# Designing a minibinder against transcription factor Adf-1

The target was transcription factor Adf-1 from Eumeta variegata, possibly a single domain of it.

Target sequence: MTDDLIELVRQRKVIYDSKCKDYKDHFMRNAAWEEIAEILEQPVNKCKDDWAKLRNAFASALKRRRNKKSGQAAAALVPWKYEESLSFLLPYMECRSTKQM

Starting minibinder: SPNEEFKKVRRELREYIARLKEAGASEERIDRTWEALNKIGQAKYEIRQRYKEAEKKGDKKEMEKLDAEARRLIRILQLLVDGKLEEAEKLL

Folding the sequences together gives this model.
């Protein structure tokens, strides 16, 4: 279920791509979430809440990784379970890093 | 099946809302239509949860009641597709 939500959001740029022209469009966003809710057989608000939790957890995981980047500490850090599957969010995260990786 | 019919009419409603936006319908009417769809979606989810519980208990009377409730939601969806927003809202 969580993996299904992640993949369905990934397929719908209007939800996460702030550069998408439809990003602020109420109709396009409502349509995207309604479709996800239909596929998952879950209420729209639950899908949105679950996504918000995932996005917040991903941001926290990224912050922990940045704070632990002192070589040896970073090598010992266990990645959060969904870190790889959520990596498509990296270009859109509010990141303080100035490095191009 | 009633579940397939629900999905079909739900999709028709999304297309109808798109046409409302293209035709310049008021934002208020578009928002009310989305809100009605969200309420129906919540009700459908609750019916499904109760149906699973009734199915585990073999409660066929409850299952039949819940099927009737789901068919009622399909009728409300159809009212929305037909542009009868106020009638649909009275039933929700």
């Amino acid at each position: 279920m969580t993996d299904d939500l992640i993949e369905l959001v990934r397929q719908r740029k209007v939800i996460y791509d702030s550069k998408c022209k439809d990003y602020k469009d109420h109709f396009m966003r409502n349509a995207a979430w309604e479709e996800i809710a239909e596929i998952l057989e879950q209420p729209v608000n639950k899908c949105k809440d679950d996504w918000a939790k995932l996005r917040n957890a991903f941001a926290s995981a990224l912050k922990r990784r940045r704070n632990k980047k002192s070589g040896q500490a970073a090598a010992a850090l266990v990645p959060w379970k969904y870190e790889e599957s959520l990596s498509f969010l990296l270009p859109y995260m509010e990141c303080r890093s100035t490095k191009q990786m | 099946s009633p579940n397939e019919e629900f999905k079909k009419v739900r999709r028709e409603l999304r297309e109808y809302i798109a046409r409302l936006k293209e035709a310049g319908a008021s934002e208020e009417r578009i928002d009310r239509t989305w809100e009605a769809l969200n309420k129906i979606g919540q009700a459908k989810y609750e019916i499904r949860q109760r149906y699973k519980e009734a199915e585990k208990k073999g409660d066929k009377k409850e299952m039949e009641k819940l099927d009737a409730e789901a068919r009622r939601l399909i009728r409300i969806l159809q009212l929305l597709v037909d542009g009868k927003l106020e009638e649909a809202e009275k039933l929700l």

All structures and binding outcomes below are computed predictions, with no measurements behind them.

## The binder's first helix

The first variant, K21R, was flagged as probably tighter than the starting sequence. Lys21, on the binder's first helix, had formed a salt bridge with the target's Asp25 and rested against its Phe27. Arginine kept both interactions, so the gain may have come from its flat guanidinium group, which can both pair with a carboxylate and lie against an aromatic ring. This variant became the parent sequence.

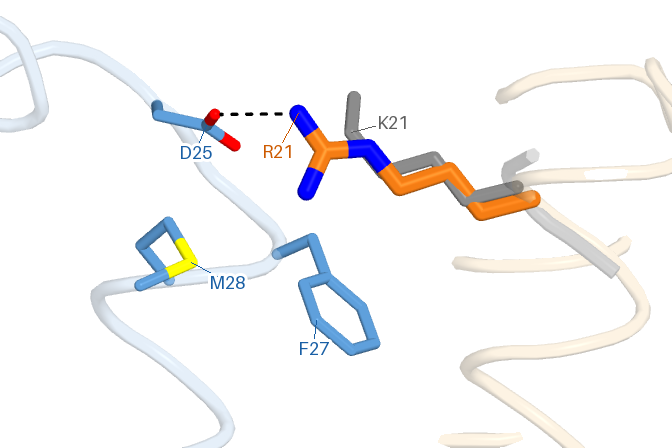
K21R near the target's Asp25, Phe27 and Met28, with the old side chain in gray, the new one in orange and target residues in blue. Throughout, dashed lines are the polar contacts of just the one model drawn; the description keeps to bonds found in a majority of the models.

The model indicated that R14H greatly weakened the interface. The binder's Arg14 had lain along the target's Glu34 and formed salt bridges with both Glu34 and Glu38. With histidine, which is shorter and mostly uncharged at neutral pH, the binder could not be placed reliably. Reach and charge both seemed to matter here, and Arg14 stayed.

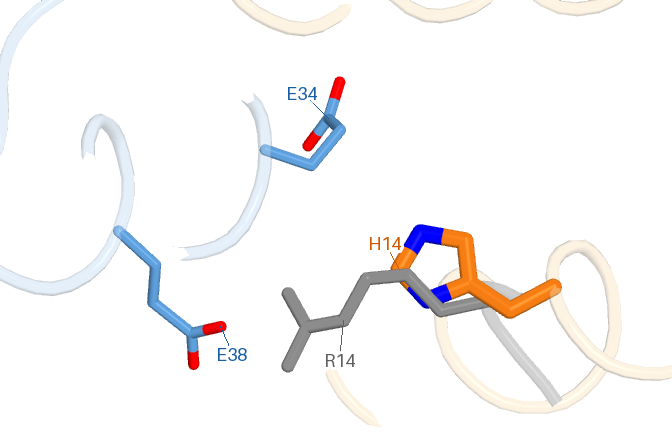
R14H beside the target's Glu34 and Glu38.

One helical turn away, R10Y was predicted to disfavor binding strongly. The binder's Arg10 had paired with the target's Glu34 and leaned against Glu38, whereas the tyrosine variant gave no trustworthy complex. A bulky, neutral ring was presumably a poor partner for these carboxylates, and the swap was dropped.

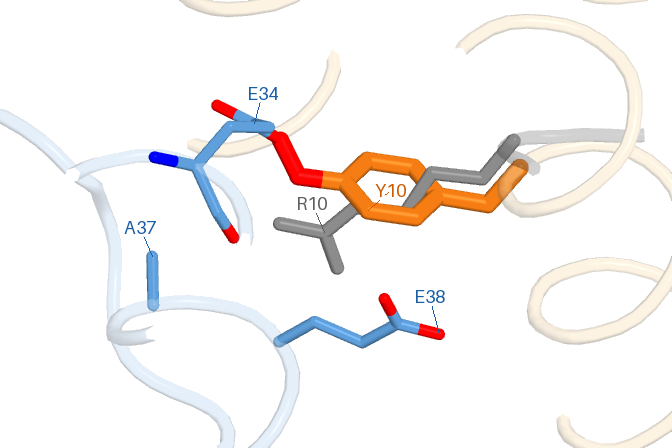
R10Y with the target's Glu34, Ala37 and Glu38.

## Contacts around the target's Pro43 and Phe27

The predicted effect of Y45S on binding was negative. Tyr45, on the binder's second helix, had covered the target's loop residues Gln42 and Pro43. Serine made no lasting contact, and the binder adopted a different pose. Aromatic rings often sit well against proline, so the tyrosine may have helped to position this end of the interface. It was retained.

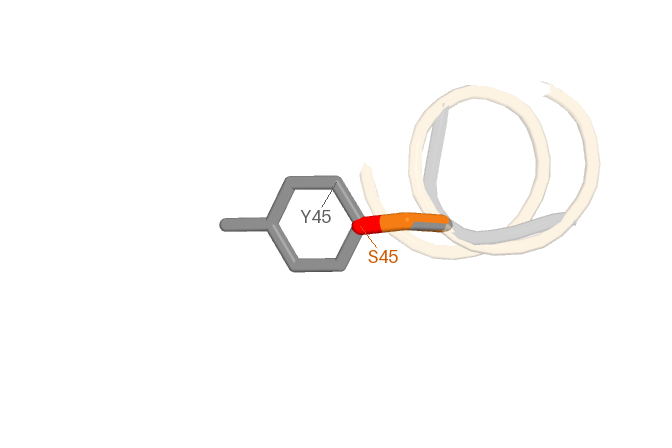
Y45S, with the old binder laid onto the new pose and no target residue near enough to be drawn.

Predicted affinity for the A18N variant went down. Both alanine and asparagine at this first-helix position touched the target's Phe27, so the contacts alone did not explain the loss. Asparagine is more polar and less inclined to form a helix, and either property could have counted against it. The parent sequence kept Ala18.

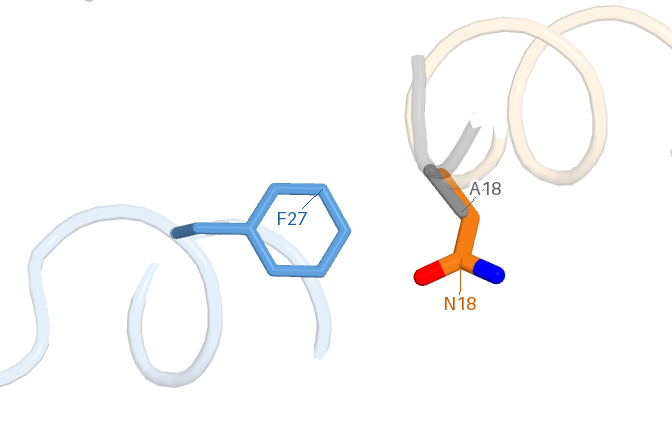
A18N next to the target's Phe27.

For I17V, the computed call was that binding was down. The binder's Ile17 had also rested on the target's Phe27, and valine still reached the ring. Being one carbon smaller, it probably filled the space less completely. The swap was not carried forward.

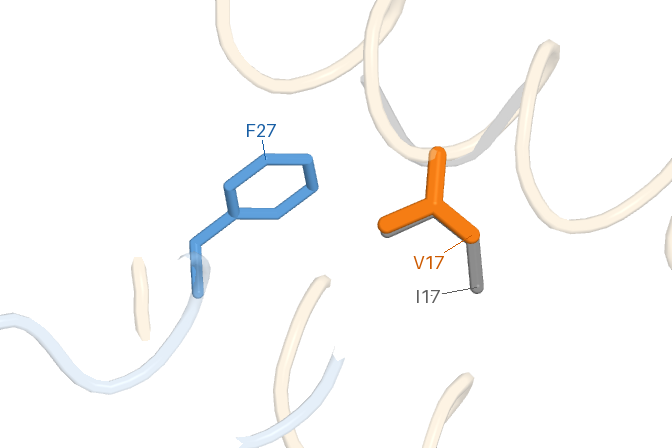
I17V against the target's Phe27.

R10V/W34F was flagged as probably looser than the parent sequence. Valine at binder position 10 gave up the salt bridge to the target's Glu34 and found no steady partner. On the second helix, Trp34 had spanned the target's Phe27, Asn30, Ala31 and Glu34. Phenylalanine reached the same residues, and the binder's Asp31 newly touched the target's His26. The missing salt bridge was a plausible cause, but the effects of the two swaps could not be separated, and neither was kept.

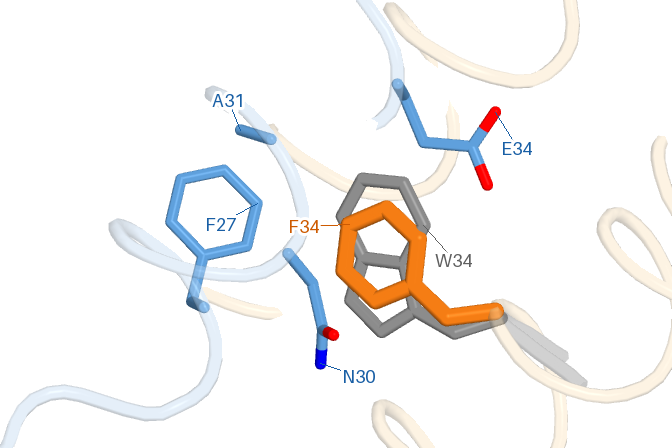
The W34F swap of R10V/W34F, with the target's Phe27, Asn30, Ala31 and Glu34.

According to the model, I17L strengthened the interface. Leucine preserved the contact with the target's Phe27, and the binder's Ile30, on the second helix, now met that ring too. Leucine matches isoleucine in size but branches farther from the backbone, which may have let the two helices close more snugly around Phe27. Together with the valine result, this suggested that both volume and shape mattered. The parent sequence now carried I17L and K21R.

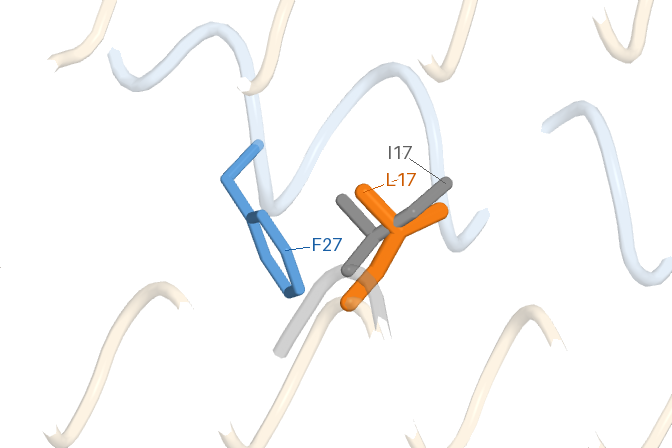
I17L against the target's Phe27.

R10H/W34Q was predicted to disfavor binding heavily. It replaced both the binder arginine that paired with the target's Glu34 and the tryptophan that stretched from the target's Phe27 to Glu34. No dependable pose emerged, so the new side chains could not be assigned contacts. Losing a positive charge, a broad ring or both could have been responsible, and the pair was discarded.

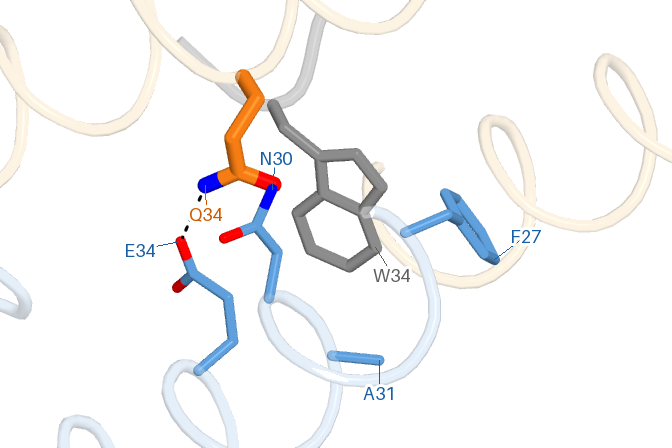
The W34Q swap of R10H/W34Q, with the target's Phe27, Asn30, Ala31 and Glu34.

## The target's surface from Glu38 to Asn45

The computed effect of K7Y on binding was strongly negative. Lys7, on the binder's first helix, had only grazed the target's Glu41, and tyrosine merely brushed Glu38 and Glu41. Such faint contacts did not account for so large a loss. The lysine may have supplied longer-range attraction to this acidic surface, and it was left in place.

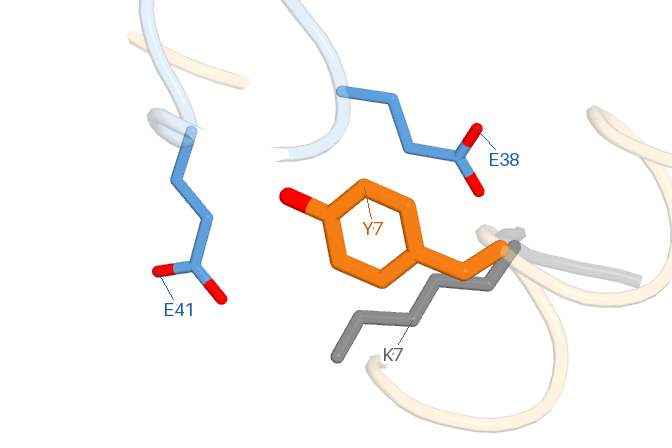
K7Y near the target's Glu38 and Glu41.

Predicted affinity fell for the A18I/Q42D variant. Isoleucine at binder position 18 made fuller contact with the target's Phe27, which alanine only skimmed in this parent sequence. On the second helix, the binder's Gln42 had rested on the target's Pro43, while the shorter aspartate came only into marginal contact with the target's Pro43 and Asn45. It also added negative charge facing an acidic region. Either swap might have caused the decline, and both were set aside.

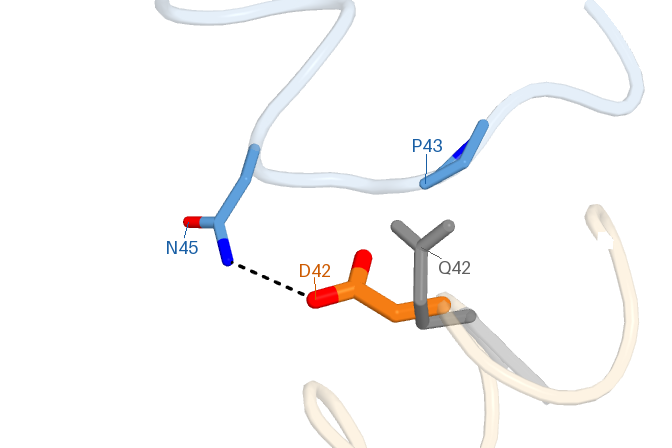
The Q42D swap of A18I/Q42D, with the target's Pro43 and Asn45.

The model's call for N38I was that binding stayed about flat. Asn38, on the binder's second helix, had touched the target's Val44, and isoleucine did likewise. A hydrophobic partner might seem the natural choice for valine, yet it brought no evident advantage here. The parent sequence kept the asparagine.

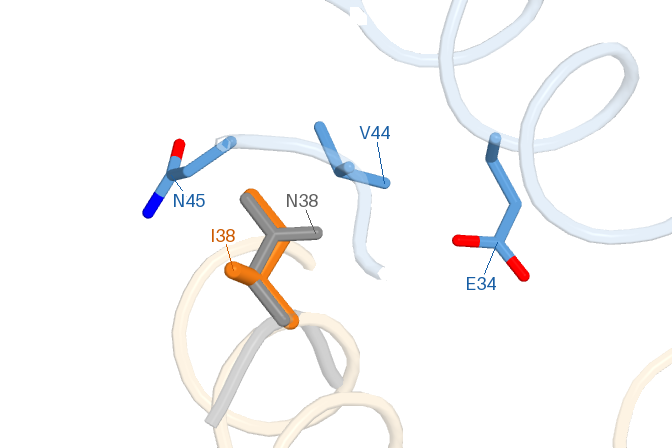
N38I with the target's Glu34, Val44 and Asn45.

## Side chains surrounding the target's Glu34

R14N was flagged as probably much looser than the parent sequence. Where the binder's arginine had formed salt bridges with the target's Glu34 and Glu38, asparagine scarcely reached either. The contact between the binder's Asn38 and the target's Val44 disappeared as well. A short, neutral amide apparently could not substitute for a long, charged side chain, and the swap was rejected.

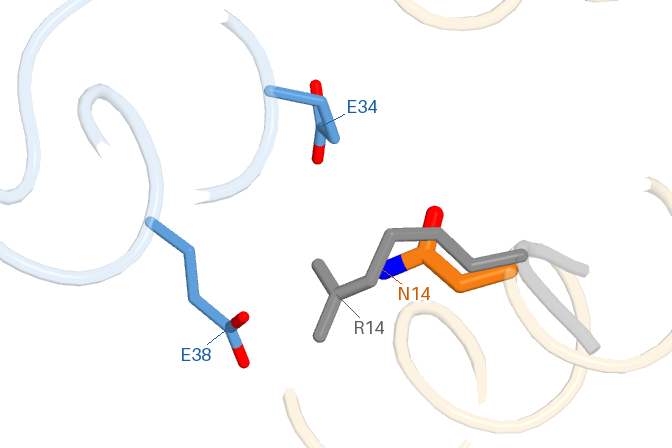
R14N beside the target's Glu34 and Glu38.

In the model, R14V/Y45Q weakened the interface severely. Valine at binder position 14 lost the salt bridges and only brushed the target's Glu34, although the binder's Arg10 gained close contact with that glutamate. Glutamine at binder position 45 still touched the target's Pro43 but no longer its Gln42. The result agreed with the earlier single swaps at both positions, without showing how the loss was shared. Neither swap was adopted.

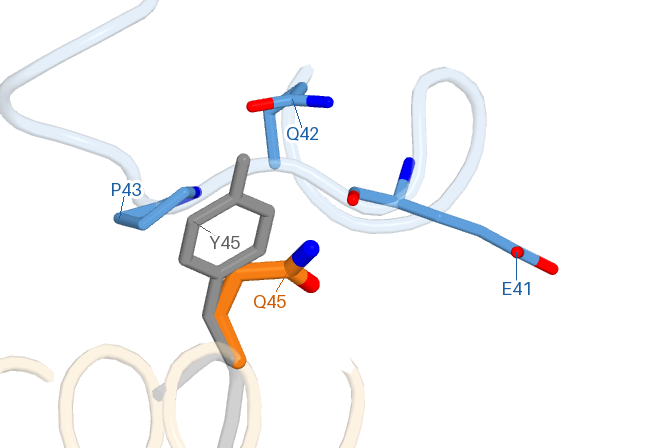
The Y45Q swap of R14V/Y45Q, with the target's Glu41, Gln42 and Pro43.

L37K, on the binder's second helix, was predicted to disfavor binding. Leu37 had rested against the target's Glu34. Lysine kept that contact and added a salt bridge, while the binder's Glu27 came to touch the target's His26. However, the binder's Arg10 lost its salt bridge to Glu34, Arg14 no longer lay along that glutamate, and Ile30 left the target's Phe27. The added charge seemed to compete for a carboxylate that already had partners, so Leu37 stayed.

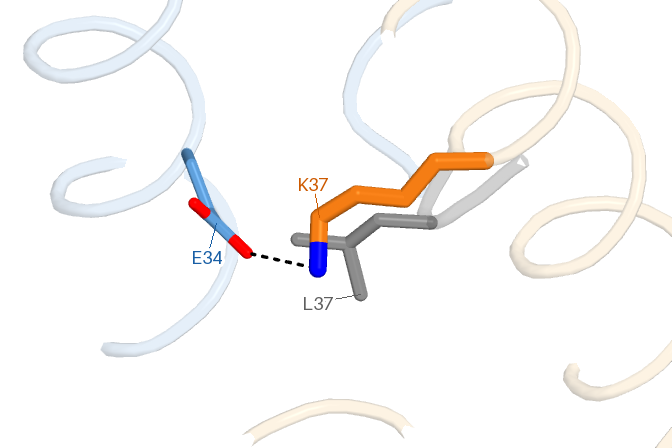
L37K next to the target's Glu34.

The predicted effect of W34H on binding was sharply negative. Of the surface that the binder's tryptophan had covered, histidine retained only the target's Asn30, leaving Phe27, Ala31 and Glu34. The binder's Arg10 and Arg14 both lost their salt bridges to Glu34, though Arg10 formed one with the target's Glu38. The large ring may therefore have supported the neighboring charge pairs as well as burying surface. Trp34 was kept.

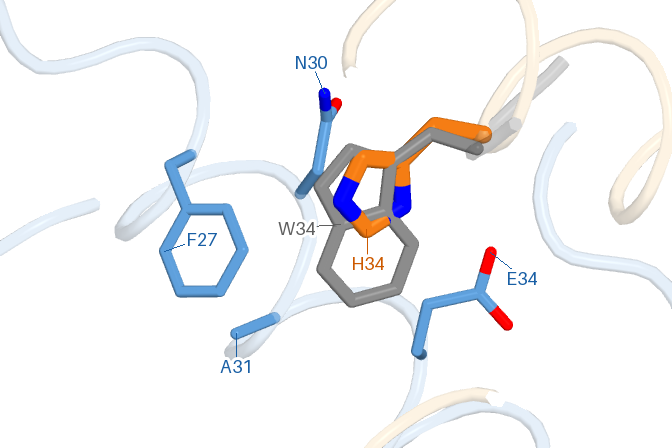
W34H with the target's Phe27, Asn30, Ala31 and Glu34.

Predicted affinity for the W34T variant dropped steeply. Threonine likewise touched only the target's Asn30. Again the binder's Arg10 and Arg14 lost their salt bridges to the target's Glu34, with Arg10 pairing with Glu38 instead, and this time the binder's Asn38 also left the target's Val44. The similar behavior of two different smaller, polar residues pointed to a need for a broad hydrophobic face. The parent sequence was unchanged.

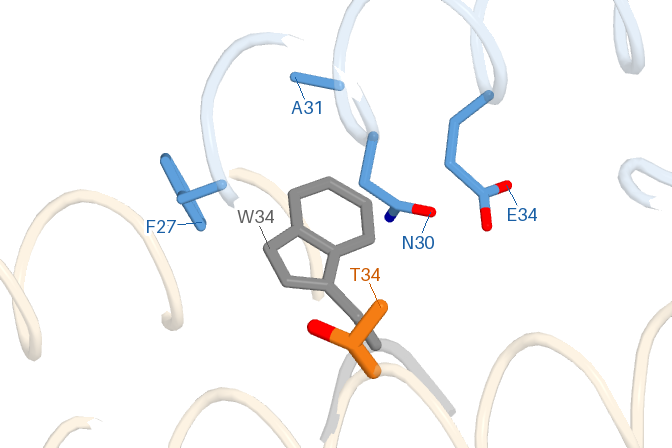
W34T with the target's Phe27, Asn30, Ala31 and Glu34.

For R10K/R14K, the computed call was that binding was up. The binder's Lys14 preserved the arginine's salt bridges to the target's Glu34 and Glu38. Lys10 lay against both glutamates and paired with both, whereas Arg10 had paired only with Glu34. The binder's Asp31 also gained contact with the target's His26. Unlike the other replacements at these positions, lysine kept the positive charge, and its slimmer tip may have fitted the shared site more easily. The gain could not be assigned to either swap alone, and both were carried forward.

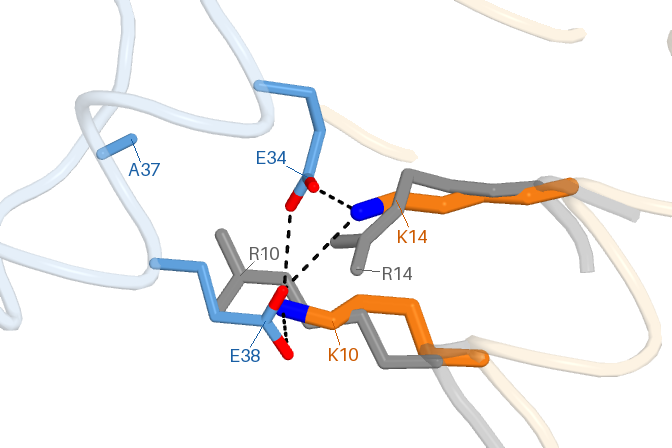
R10K/R14K with the target's Glu34, Ala37 and Glu38.

## What the target wants from a binder

The best design combined R10K, R14K, I17L and K21R. It was predicted to bind far better than the starting minibinder, and its interface was modelled with confidence.

Final sequence: SPNEEFKKVKRELKEYLARLREAGASEERIDRTWEALNKIGQAKYEIRQRYKEAEKKGDKKEMEKLDAEARRLIRILQLLVDGKLEEAEKLL

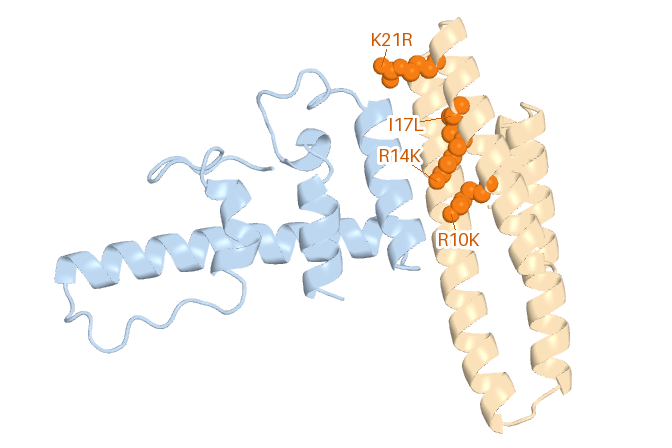
The whole final complex, with the target in pale blue, the binder in pale orange and the side chains that differ from the start as orange spheres.

The predictions favored long, positively charged side chains at binder positions 10 and 14, facing the target's Glu34 and Glu38, with a pair of lysines doing best. Around the target's Phe27, they favored leucine at binder position 17, supported by Ile30, and arginine at 21, which also paired with the target's Asp25. The binder's Trp34 linked these two regions. Phenylalanine reproduced its contacts, but was tried only in a double swap that fared worse.

At the edges of the final model, the binder's Tyr45 and Gln42 rested on the target's Pro43, and its Glu27 and Asp31 formed hydrogen bonds with the target's His26. Binder position 38, against the target's Val44, accepted asparagine and isoleucine about equally.

The predictions argued against neutral residues at binder positions 10 and 14, smaller polar residues at 34 and 45, valine at 17, asparagine at 18 and tyrosine in place of Lys7. They also disfavored lysine at 37, where a new salt bridge came at the expense of existing contacts. Overall, they favored keeping the charges and the broad ring in place while refining fit with chemically similar side chains.